Scientist: The target is a transcription factor of the ArsR/SmtB family from Rhizobium, and the chain here may be only one domain of it. These families are best known as bacterial DNA-binding repressors, many of which respond to metals.

Target sequence: MNEETAERAAGALSAMANPTRLSILMFLASQESPVSAIASHVGMSCSSTSQHLAKLRAQGLVTTRKAHQRVYYSCQSASVRALLEVLEEVLHMQ

The binder is a 79-residue miniprotein.

Starting binder sequence: SEEEEEEAKKKFVKLMKKLIKKLYKSKKSKYVNAVKAFFSVVLLNNKQFQKMDEKHQEEAIKKLADFIEKLIEKEEKKQ

Predicted starting complex, target first:
């Protein structure tokens, strides 16, 4: 097993341990978006949102695609999407 | 209220103890701080979770803990 990969998994979990970053991931799990749309969704400035996106991108939790002179963010990780689904499930158990 | 928050925190820590102990026993202690932070954000400080009765809170913690444990195990084996 690769120690570097194991350290990355712990870092990814730590990056998700923030309410804003979690909200960003939930938004991006269903769609790709430029920073302006993400910022609107989470109610923050584009600058603050970009800082959160940088932390997520550093851990491989979001990726970027360039199109039409814009940068689009997405969350393509199957593990992250599965985790978000479980989280949503447990928060709506009744 | 401040008393309700403190009581909920105590119960949360108690239920998390089982997962934390498993992480130490399986030599996954490097995840402990990340897991504690994650569960605090997604459950302890979550309004939907705070509204659950004790039984449902316990089930939510157990279900998420079981999933996180499996996810960590899967990531460890992938390498």
């Amino acid at each position: 097993m690769n120690e570097e990969t194991a350290e990355r998994a712990a870092g990814a979990l730590s990056a998700m341990a923030n309410p804003t970053r979690l909200s960003i991931l939930m938004f991006l799990a269903s769609q790709e978006s430029p920073v302006s749309a993400i910022a609107s969704h989470v109610g923050m400035s584009c600058s603050s949102t970009s800082q959160h996106l940088a932390k997520l991108r550093a851990q491989g939790l979001v990726t970027t695609r360039k199109a039409h002179q814009r940068v689009y963010y997405s969350c393509q990780s199957a593990s992250v999407r599965a985790l978000l689904e479980v989280l949503e499930e447990v928060l709506h158990m009744q | 209220s401040e008393e309700e928050e403190e009581e909920a925190k105590k119960k949360f820590v108690k239920l998390m103890k089982k997962l934390i102990k498993k992480l130490y026993k399986s030599k996954k202690s490097k995840y402990v701080n990340a897991v504690k932070a994650f569960f605090s954000v997604v459950l302890l400080n979550n309004k939907q979770f705070q509204k659950m009765d004790e039984k449902h809170q316990e089930e939510a913690i157990k279900k998420l803990a079981d999933f996180i444990e499996k996810l960590i195990e899967k990531e460890e084996k992938k390498q």

What does the site look like?

Colleague: Two stretches of the target form it. One runs from M1 through the first helix to L22, and the other is the late helix from S79 to L91, with M93 just beyond. The surface is mostly greasy: A9, A10, L13, M16, L22, L83, V86, L87 and V90. Acidic residues E3, E7 and E89 lie among them.

The binder covers it with helix 2 and helix 4. In helix 2, F38 sits against the target's L13, M16, A17 and L83, while K30 forms a salt bridge with the target's E3. In helix 4, F67 meets A82, L83 and V86, and K63 pairs with E89. Keep in mind that the structures and the binding effects are all computed, not measured, and may be mistaken.

Scientist: The first candidate carries two replacements, K63->Q in helix 4 and Q79->V at the binder's end. How does it do?

Colleague: It scores far below the starting design, which stays the current lead. In the lead, K63 holds a salt bridge with the target's E89 and also lies on V90, while Q79 touches M1, N2 and T5. The model can't place the new pair reliably, so there are no new contacts to compare. Glutamine has no charge to offer E89, which may matter, but the two replacements can't be separated.

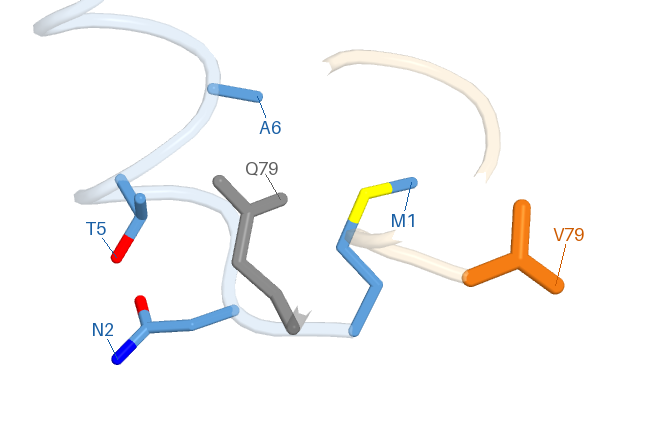
Q79->V laid onto the earlier design's pose, with the old side chain gray, the new one orange and the target's M1, N2, T5 and A6 blue. These views use one predicted model apiece and draw its polar contacts as dashes; some don't hold up in repeat predictions, and the text doesn't count them.

Scientist: Next is a single replacement in helix 2, K30->I. What is the outcome?

Colleague: A large predicted loss, so the lead is unchanged. K30 makes a salt bridge with the target's E3. Isoleucine is uncharged and can't make one, which is the likely reason, and the prediction no longer settles on a trustworthy arrangement.

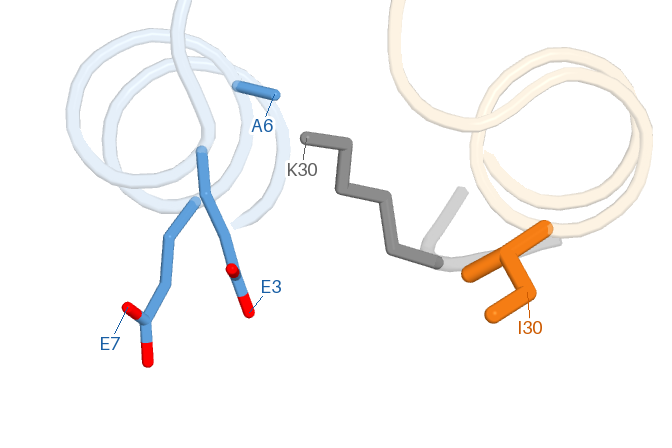
K30->I beside the target's E3, A6 and E7.

Scientist: Then F38->Y, also in helix 2. It adds one hydroxyl to the ring. Does that matter?

Colleague: The predicted effect is strongly negative, and the lead stays. F38 is surrounded by the target's L13, M16, A17 and L83, all nonpolar. Tyrosine keeps the ring but brings a polar group into that greasy setting, probably at a cost. No dependable pose comes back to show where the new ring would go.

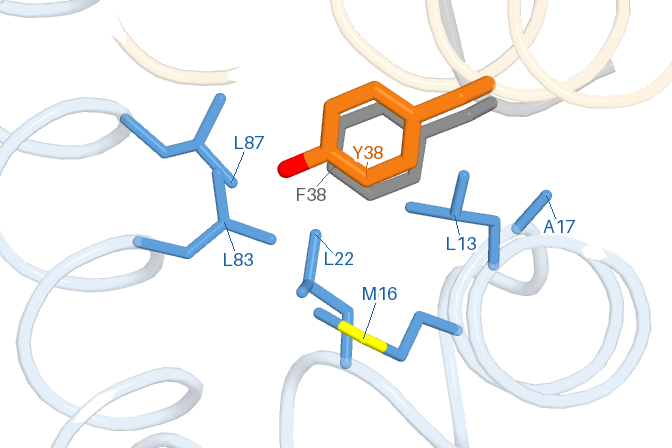
F38->Y among the target's L13, M16, A17, L22, L83 and L87.

Scientist: The following candidate pairs M52->L, in a loop, with F67->P, in helix 4. What do the predictions say?

Colleague: It is predicted to be very harmful, and the lead holds. M52 rests on the target's L91, and F67 on A82, L83 and V86. Leucine for methionine is a mild change. Proline in the middle of a helix tends to disrupt it, and the aromatic ring is lost too, so F67->P is the likelier culprit, though nothing here isolates it. The variant's own contacts can't be read with any confidence.

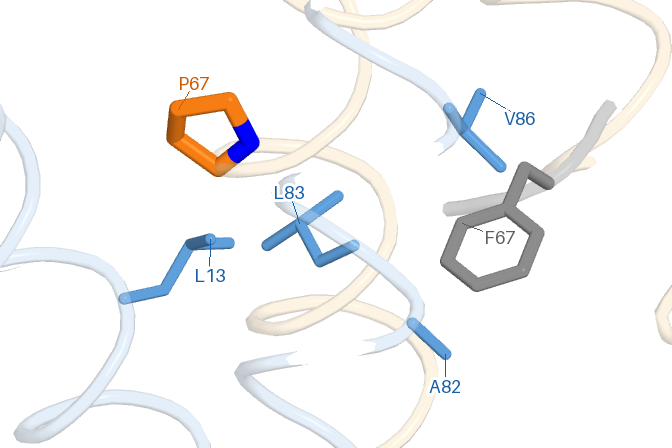
F67->P laid onto the earlier design's pose, near the target's L13, A82, L83 and V86.

Scientist: Now V41->T in helix 2 together with E59->K in helix 4. Where does that land?

Colleague: It scores above the lead and replaces it. V41 lies against the target's A17, N18 and P19. T41 keeps all three contacts and adds a hydrogen bond from its side chain to the backbone of A17. K59 still touches M93, as E59 did, and F38 gives up its contact with A17. The added hydrogen bond may contribute, but the gain belongs to the pair.

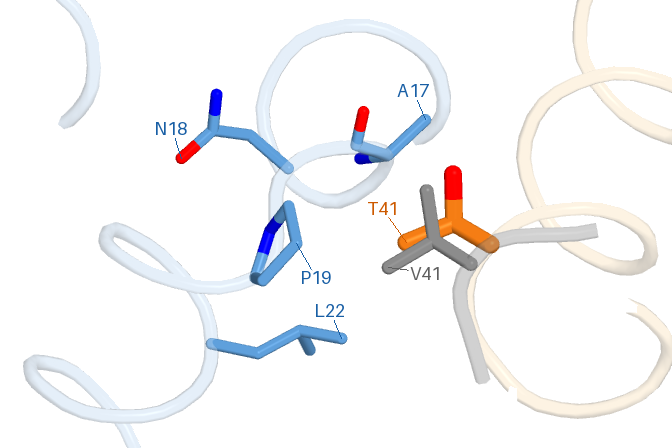
V41->T beside the target's A17, N18, P19 and L22.

Scientist: With T41 and K59 in the current lead, the next candidate is V42->I. It adds a single carbon. Is there room?

Colleague: Apparently not: the predicted loss is large, and the lead remains. V42 sits on the target's L87. Isoleucine is just as greasy, so size is the more likely problem than polarity. The model offers no firm placement, so a clash can't be confirmed.

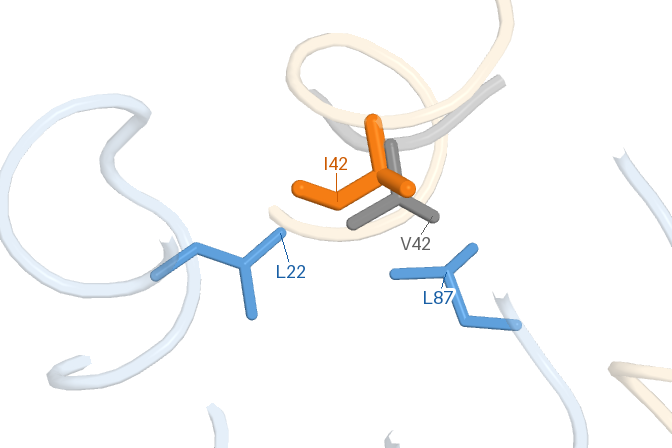
V42->I near the target's L22 and L87.

Scientist: Two more in helix 2: Y31->F and A34->I. One removes a hydroxyl, the other enlarges a small side chain. How do they fare?

Colleague: This candidate scores below the lead, though not drastically, and isn't carried forward. Y31 touches the target's A6, A9 and A10; F31 touches M1 and A10 instead. I34 keeps A34's contact with A10 and adds L13. Elsewhere, the binder's K28 gains a salt bridge with E3, but T41 loses its hydrogen bond to the backbone of A17. The bulkier I34 may shift the helix slightly, at the expense of contacts nearby. Which replacement does the harm is unclear.

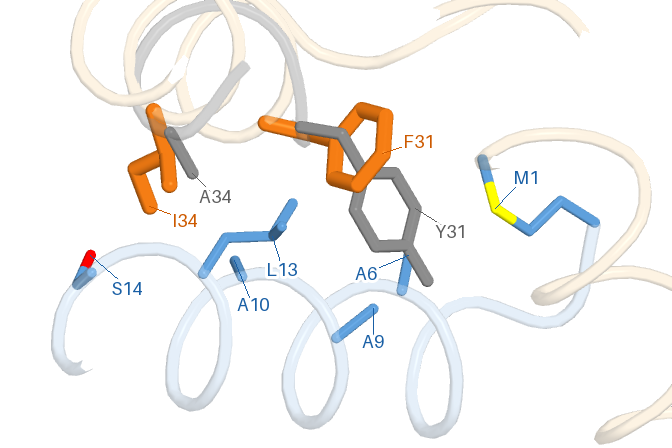
Y31->F and A34->I with the target's M1, A6, A9, A10, L13 and S14.

Scientist: The next one changes both big aromatics: F38->E and F67->W. What happens?

Colleague: A severe predicted loss, and the lead stays put. F38 meets the target's L13, M16 and L83, while F67 meets A82, L83 and V86. Glutamate puts a negative charge among nonpolar side chains, which is reason enough to expect trouble. Whether the larger tryptophan also hurts can't be told from this pair, and the interface isn't predicted clearly enough to help.

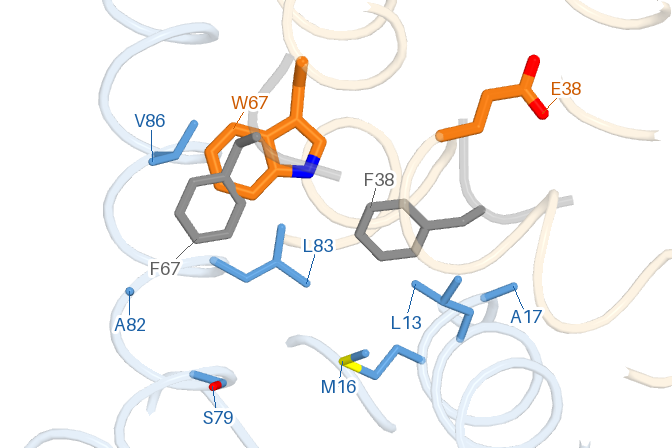
F38->E and F67->W laid onto the earlier design's pose, around the target's L13, M16, A17, S79, A82, L83 and V86.

Scientist: Back to position 42, this time going smaller: V42->A. Better or worse than valine?

Colleague: The predicted effect is positive, and this becomes the current lead. A42 still touches the target's L87. The binder's A60 gains a contact with V90, while M52 loses its contact with L91. With isoleucine doing badly and alanine doing well at the same place, the simplest inference is that space is tight here and a small side chain suits it.

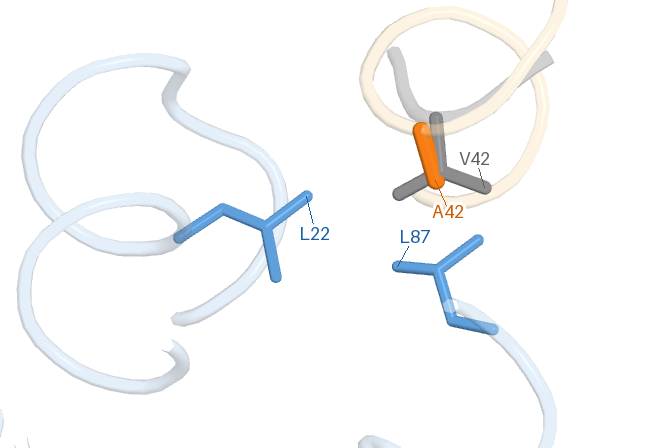
V42->A near the target's L22 and L87.

Scientist: Now two replacements away from the interface: E7->K in helix 1 and S26->G in a loop. Neither residue has a steady contact with the target. Can they matter?

Colleague: They come with a predicted gain, so both are carried forward. K7 and G26 still don't touch the target themselves. What changes is nearby: the binder's K28 now forms a salt bridge with the target's E3 and touches A6, and Y31 reaches M1. In exchange, Y31 leaves A10 and Q48 loses a hydrogen bond to H92. The extra salt bridge may help, but the contacts don't show how either replacement brings it about.

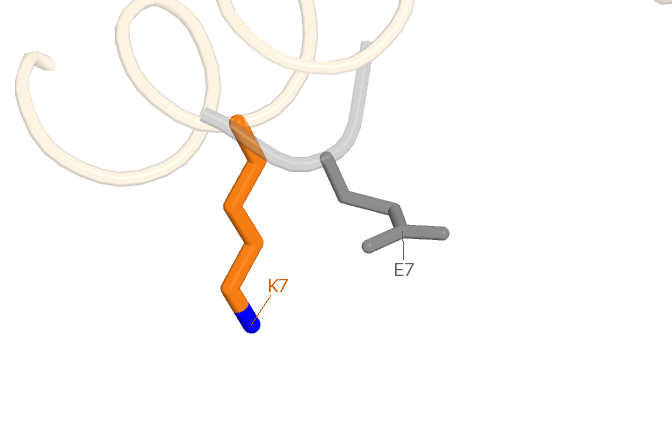
E7->K in helix 1 of the binder, with no target residue close enough to be drawn.

Scientist: In helix 4, the next candidate has E69->L and E76->F. Does more grease help there?

Colleague: No, it is predicted to be harmful, a clear loss but not a collapse, and the lead is kept. E76 makes hydrogen bonds to both the side chain and the backbone of the target's N2, and touches M1 and T5. F76 retains only T5. E69 has little more than a glancing contact with M1, and L69 has none that lasts. Phenylalanine's side chain can't hydrogen-bond to N2, which plausibly accounts for much of the loss, although E69->L may share in it.

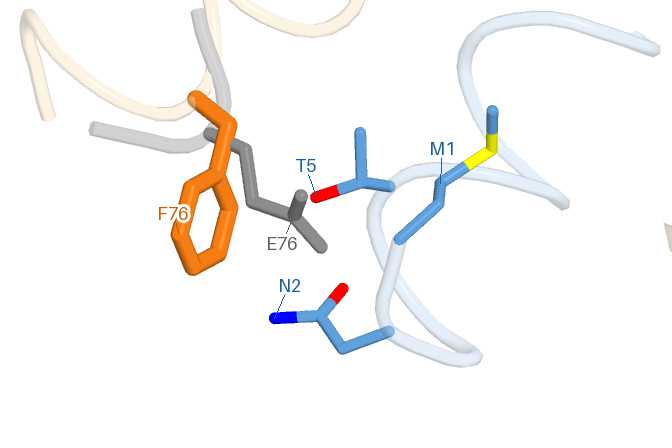
E76->F beside the target's M1, N2 and T5.

Scientist: Then N33->D and T41->A, both in helix 2. The second removes the threonine that arrived earlier. Does that undo its benefit?

Colleague: The candidate scores above the lead and takes its place. A41 does lose the hydrogen bond to the backbone of A17, along with the contact with P19, but it stays against A17 and N18. Meanwhile F38 reaches the target's L22, and the binder's L64 now touches V86 and V90. Those added greasy contacts may outweigh the lost hydrogen bond. D33, like N33, has no steady contact with the target, so its share is unknown.

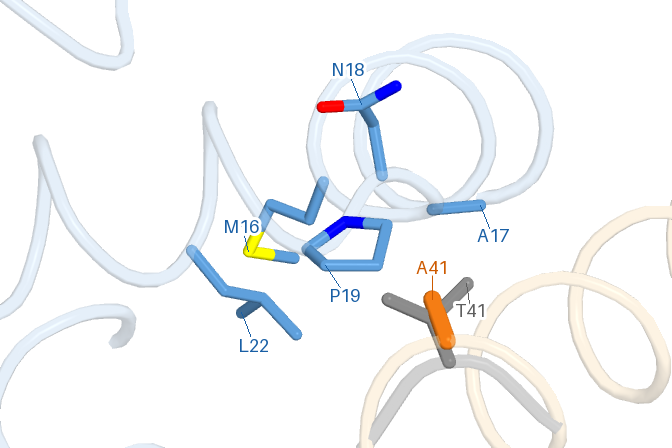
T41->A with the target's M16, A17, N18, P19 and L22.

Scientist: Position 41 again, now much larger: A41->F, combined with F49->Y in helix 3. What is predicted?

Colleague: A very large loss, leaving the lead as it is. A41 fits against the target's A17 and N18, and F49 lies on L91. A phenylalanine is far bulkier than the alanine it replaces, so crowding is a fair guess. Tyrosine also brings a hydroxyl towards a greasy leucine. The two effects can't be split, and the model gives no pose worth interpreting.

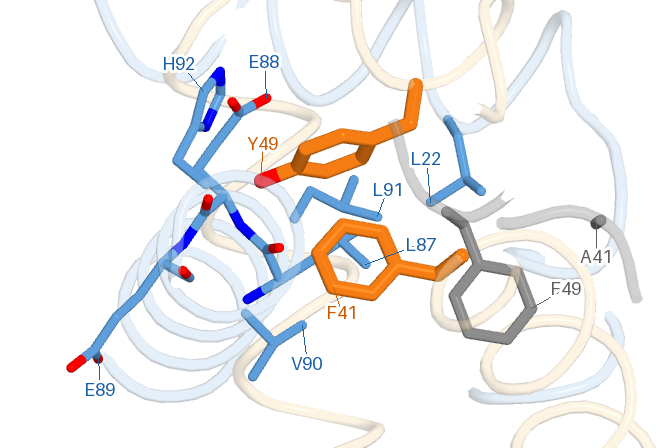
A41->F and F49->Y laid onto the earlier design's pose, around the target's L22, L87, E88, E89, V90, L91 and H92.

Scientist: K30->I returns, but the lead around it has changed. Is the lysine still needed?

Colleague: It seems so: the candidate again falls far below the lead. K30 now pairs with the target's E7 rather than E3. I30 touches A10 instead, so it finds a greasy neighbor but leaves the acidic one without a partner. Losing that charge pairing is the likeliest reason.

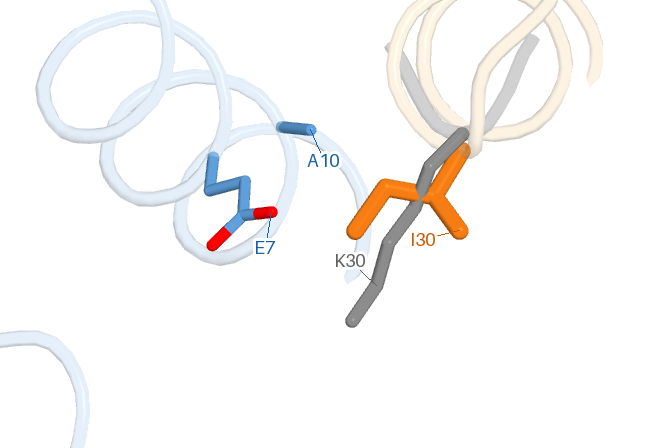
K30->I near the target's E7 and A10.

Scientist: K27->M, in the loop before helix 2, and V35->T, within that helix, come next. Both residues sit at the edge of the contact area. Is this candidate harmless?

Colleague: Far from it; the predicted effect is strongly negative, and the lead survives. K27 only grazes the target's M1, and V35 only grazes L13. Such slight contacts don't explain so large a drop. Without a reliable pose for the variant, the cause stays open.

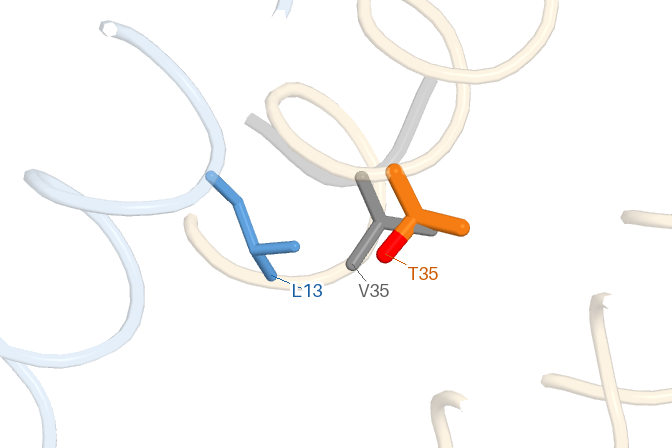
V35->T near the target's L13.

Scientist: In helix 4, H56->I. What does it do at the edge near M93?

Colleague: Next to nothing: it scores level with the lead, so the lead isn't replaced. H56 has only a marginal contact with the target's M93, whereas I56 settles on M93 and Q94. The extra contact buys no predicted improvement, perhaps because it lies at the rim.

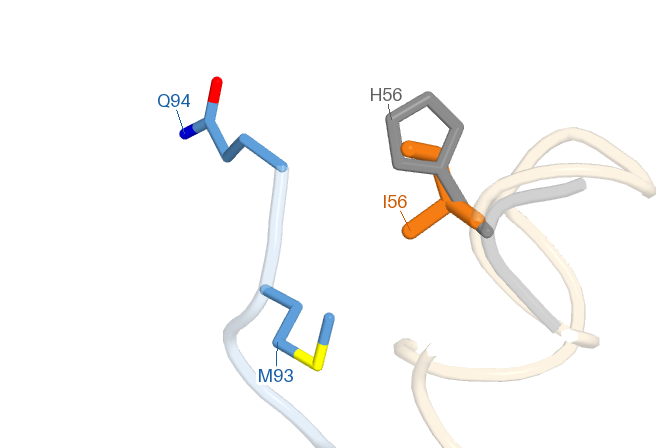
H56->I beside the target's M93 and Q94.

Scientist: And Y31->H with F38->N, both in helix 2?

Colleague: That is a heavy predicted loss, and the lead is retained. Y31 touches the target's M1, A9 and L13, and F38 touches L13, M16, L22 and L83. Asparagine is small and polar, a poor match for four nonpolar neighbors. Histidine may hurt as well, but the pair hides its share, and no clear interface is predicted.

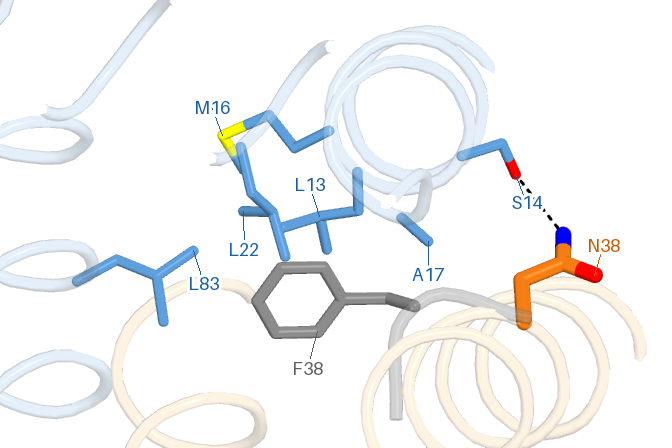
F38->N among the target's L13, S14, M16, A17, L22 and L83.

Scientist: So which design comes out on top?

Colleague: The one that combines E7->K, S26->G, N33->D, V41->A, V42->A and E59->K. It is predicted to be far better than the starting design, with a confidently modelled interface.

Final binder sequence: SEEEEEKAKKKFVKLMKKLIKKLYKGKKSKYVDAVKAFFSAALLNNKQFQKMDEKHQEKAIKKLADFIEKLIEKEEKKQ

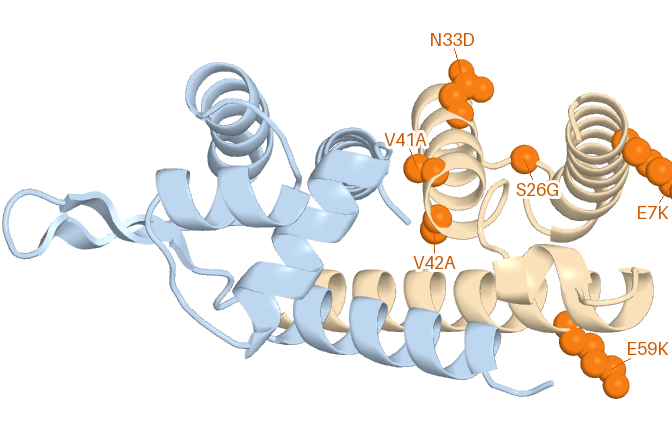
The whole final complex, with the target pale blue, the binder pale orange and the side chains that differ from the start shown as orange spheres.

Scientist: What does this target want from a binder, then?

Colleague: The predictions favor a greasy center with charged or polar contacts around it. At 38, keep phenylalanine for the target's L13, M16, L22 and L83. Tyrosine fails there by itself, and glutamate and asparagine fail in pairs. Phenylalanine also looks best at 67, against A82, L83 and V86, though proline and tryptophan were each tried only alongside another replacement.

Keep side chains small at 41 and 42. Alanine does well at 42, where isoleucine does badly. At 41, threonine and alanine both appear in improved designs, while phenylalanine appears in a poor one, always with a second replacement.

Keep lysine at 30 for the acidic E3 or E7, since isoleucine fails there twice. Lysine at 63, facing E89, and glutamate at 76, bonding to N2, look worth keeping too, with less certainty because their replacements came in pairs. The same caution applies to tyrosine at 31. Position 56 seems tolerant.

Avoid polar groups in the greasy center, extra bulk where helix 2 sits close, and greasy replacements for residues that pair with the target's charged or polar groups. And don't ignore positions outside the interface: E7->K and S26->G together bring a predicted gain without touching the target.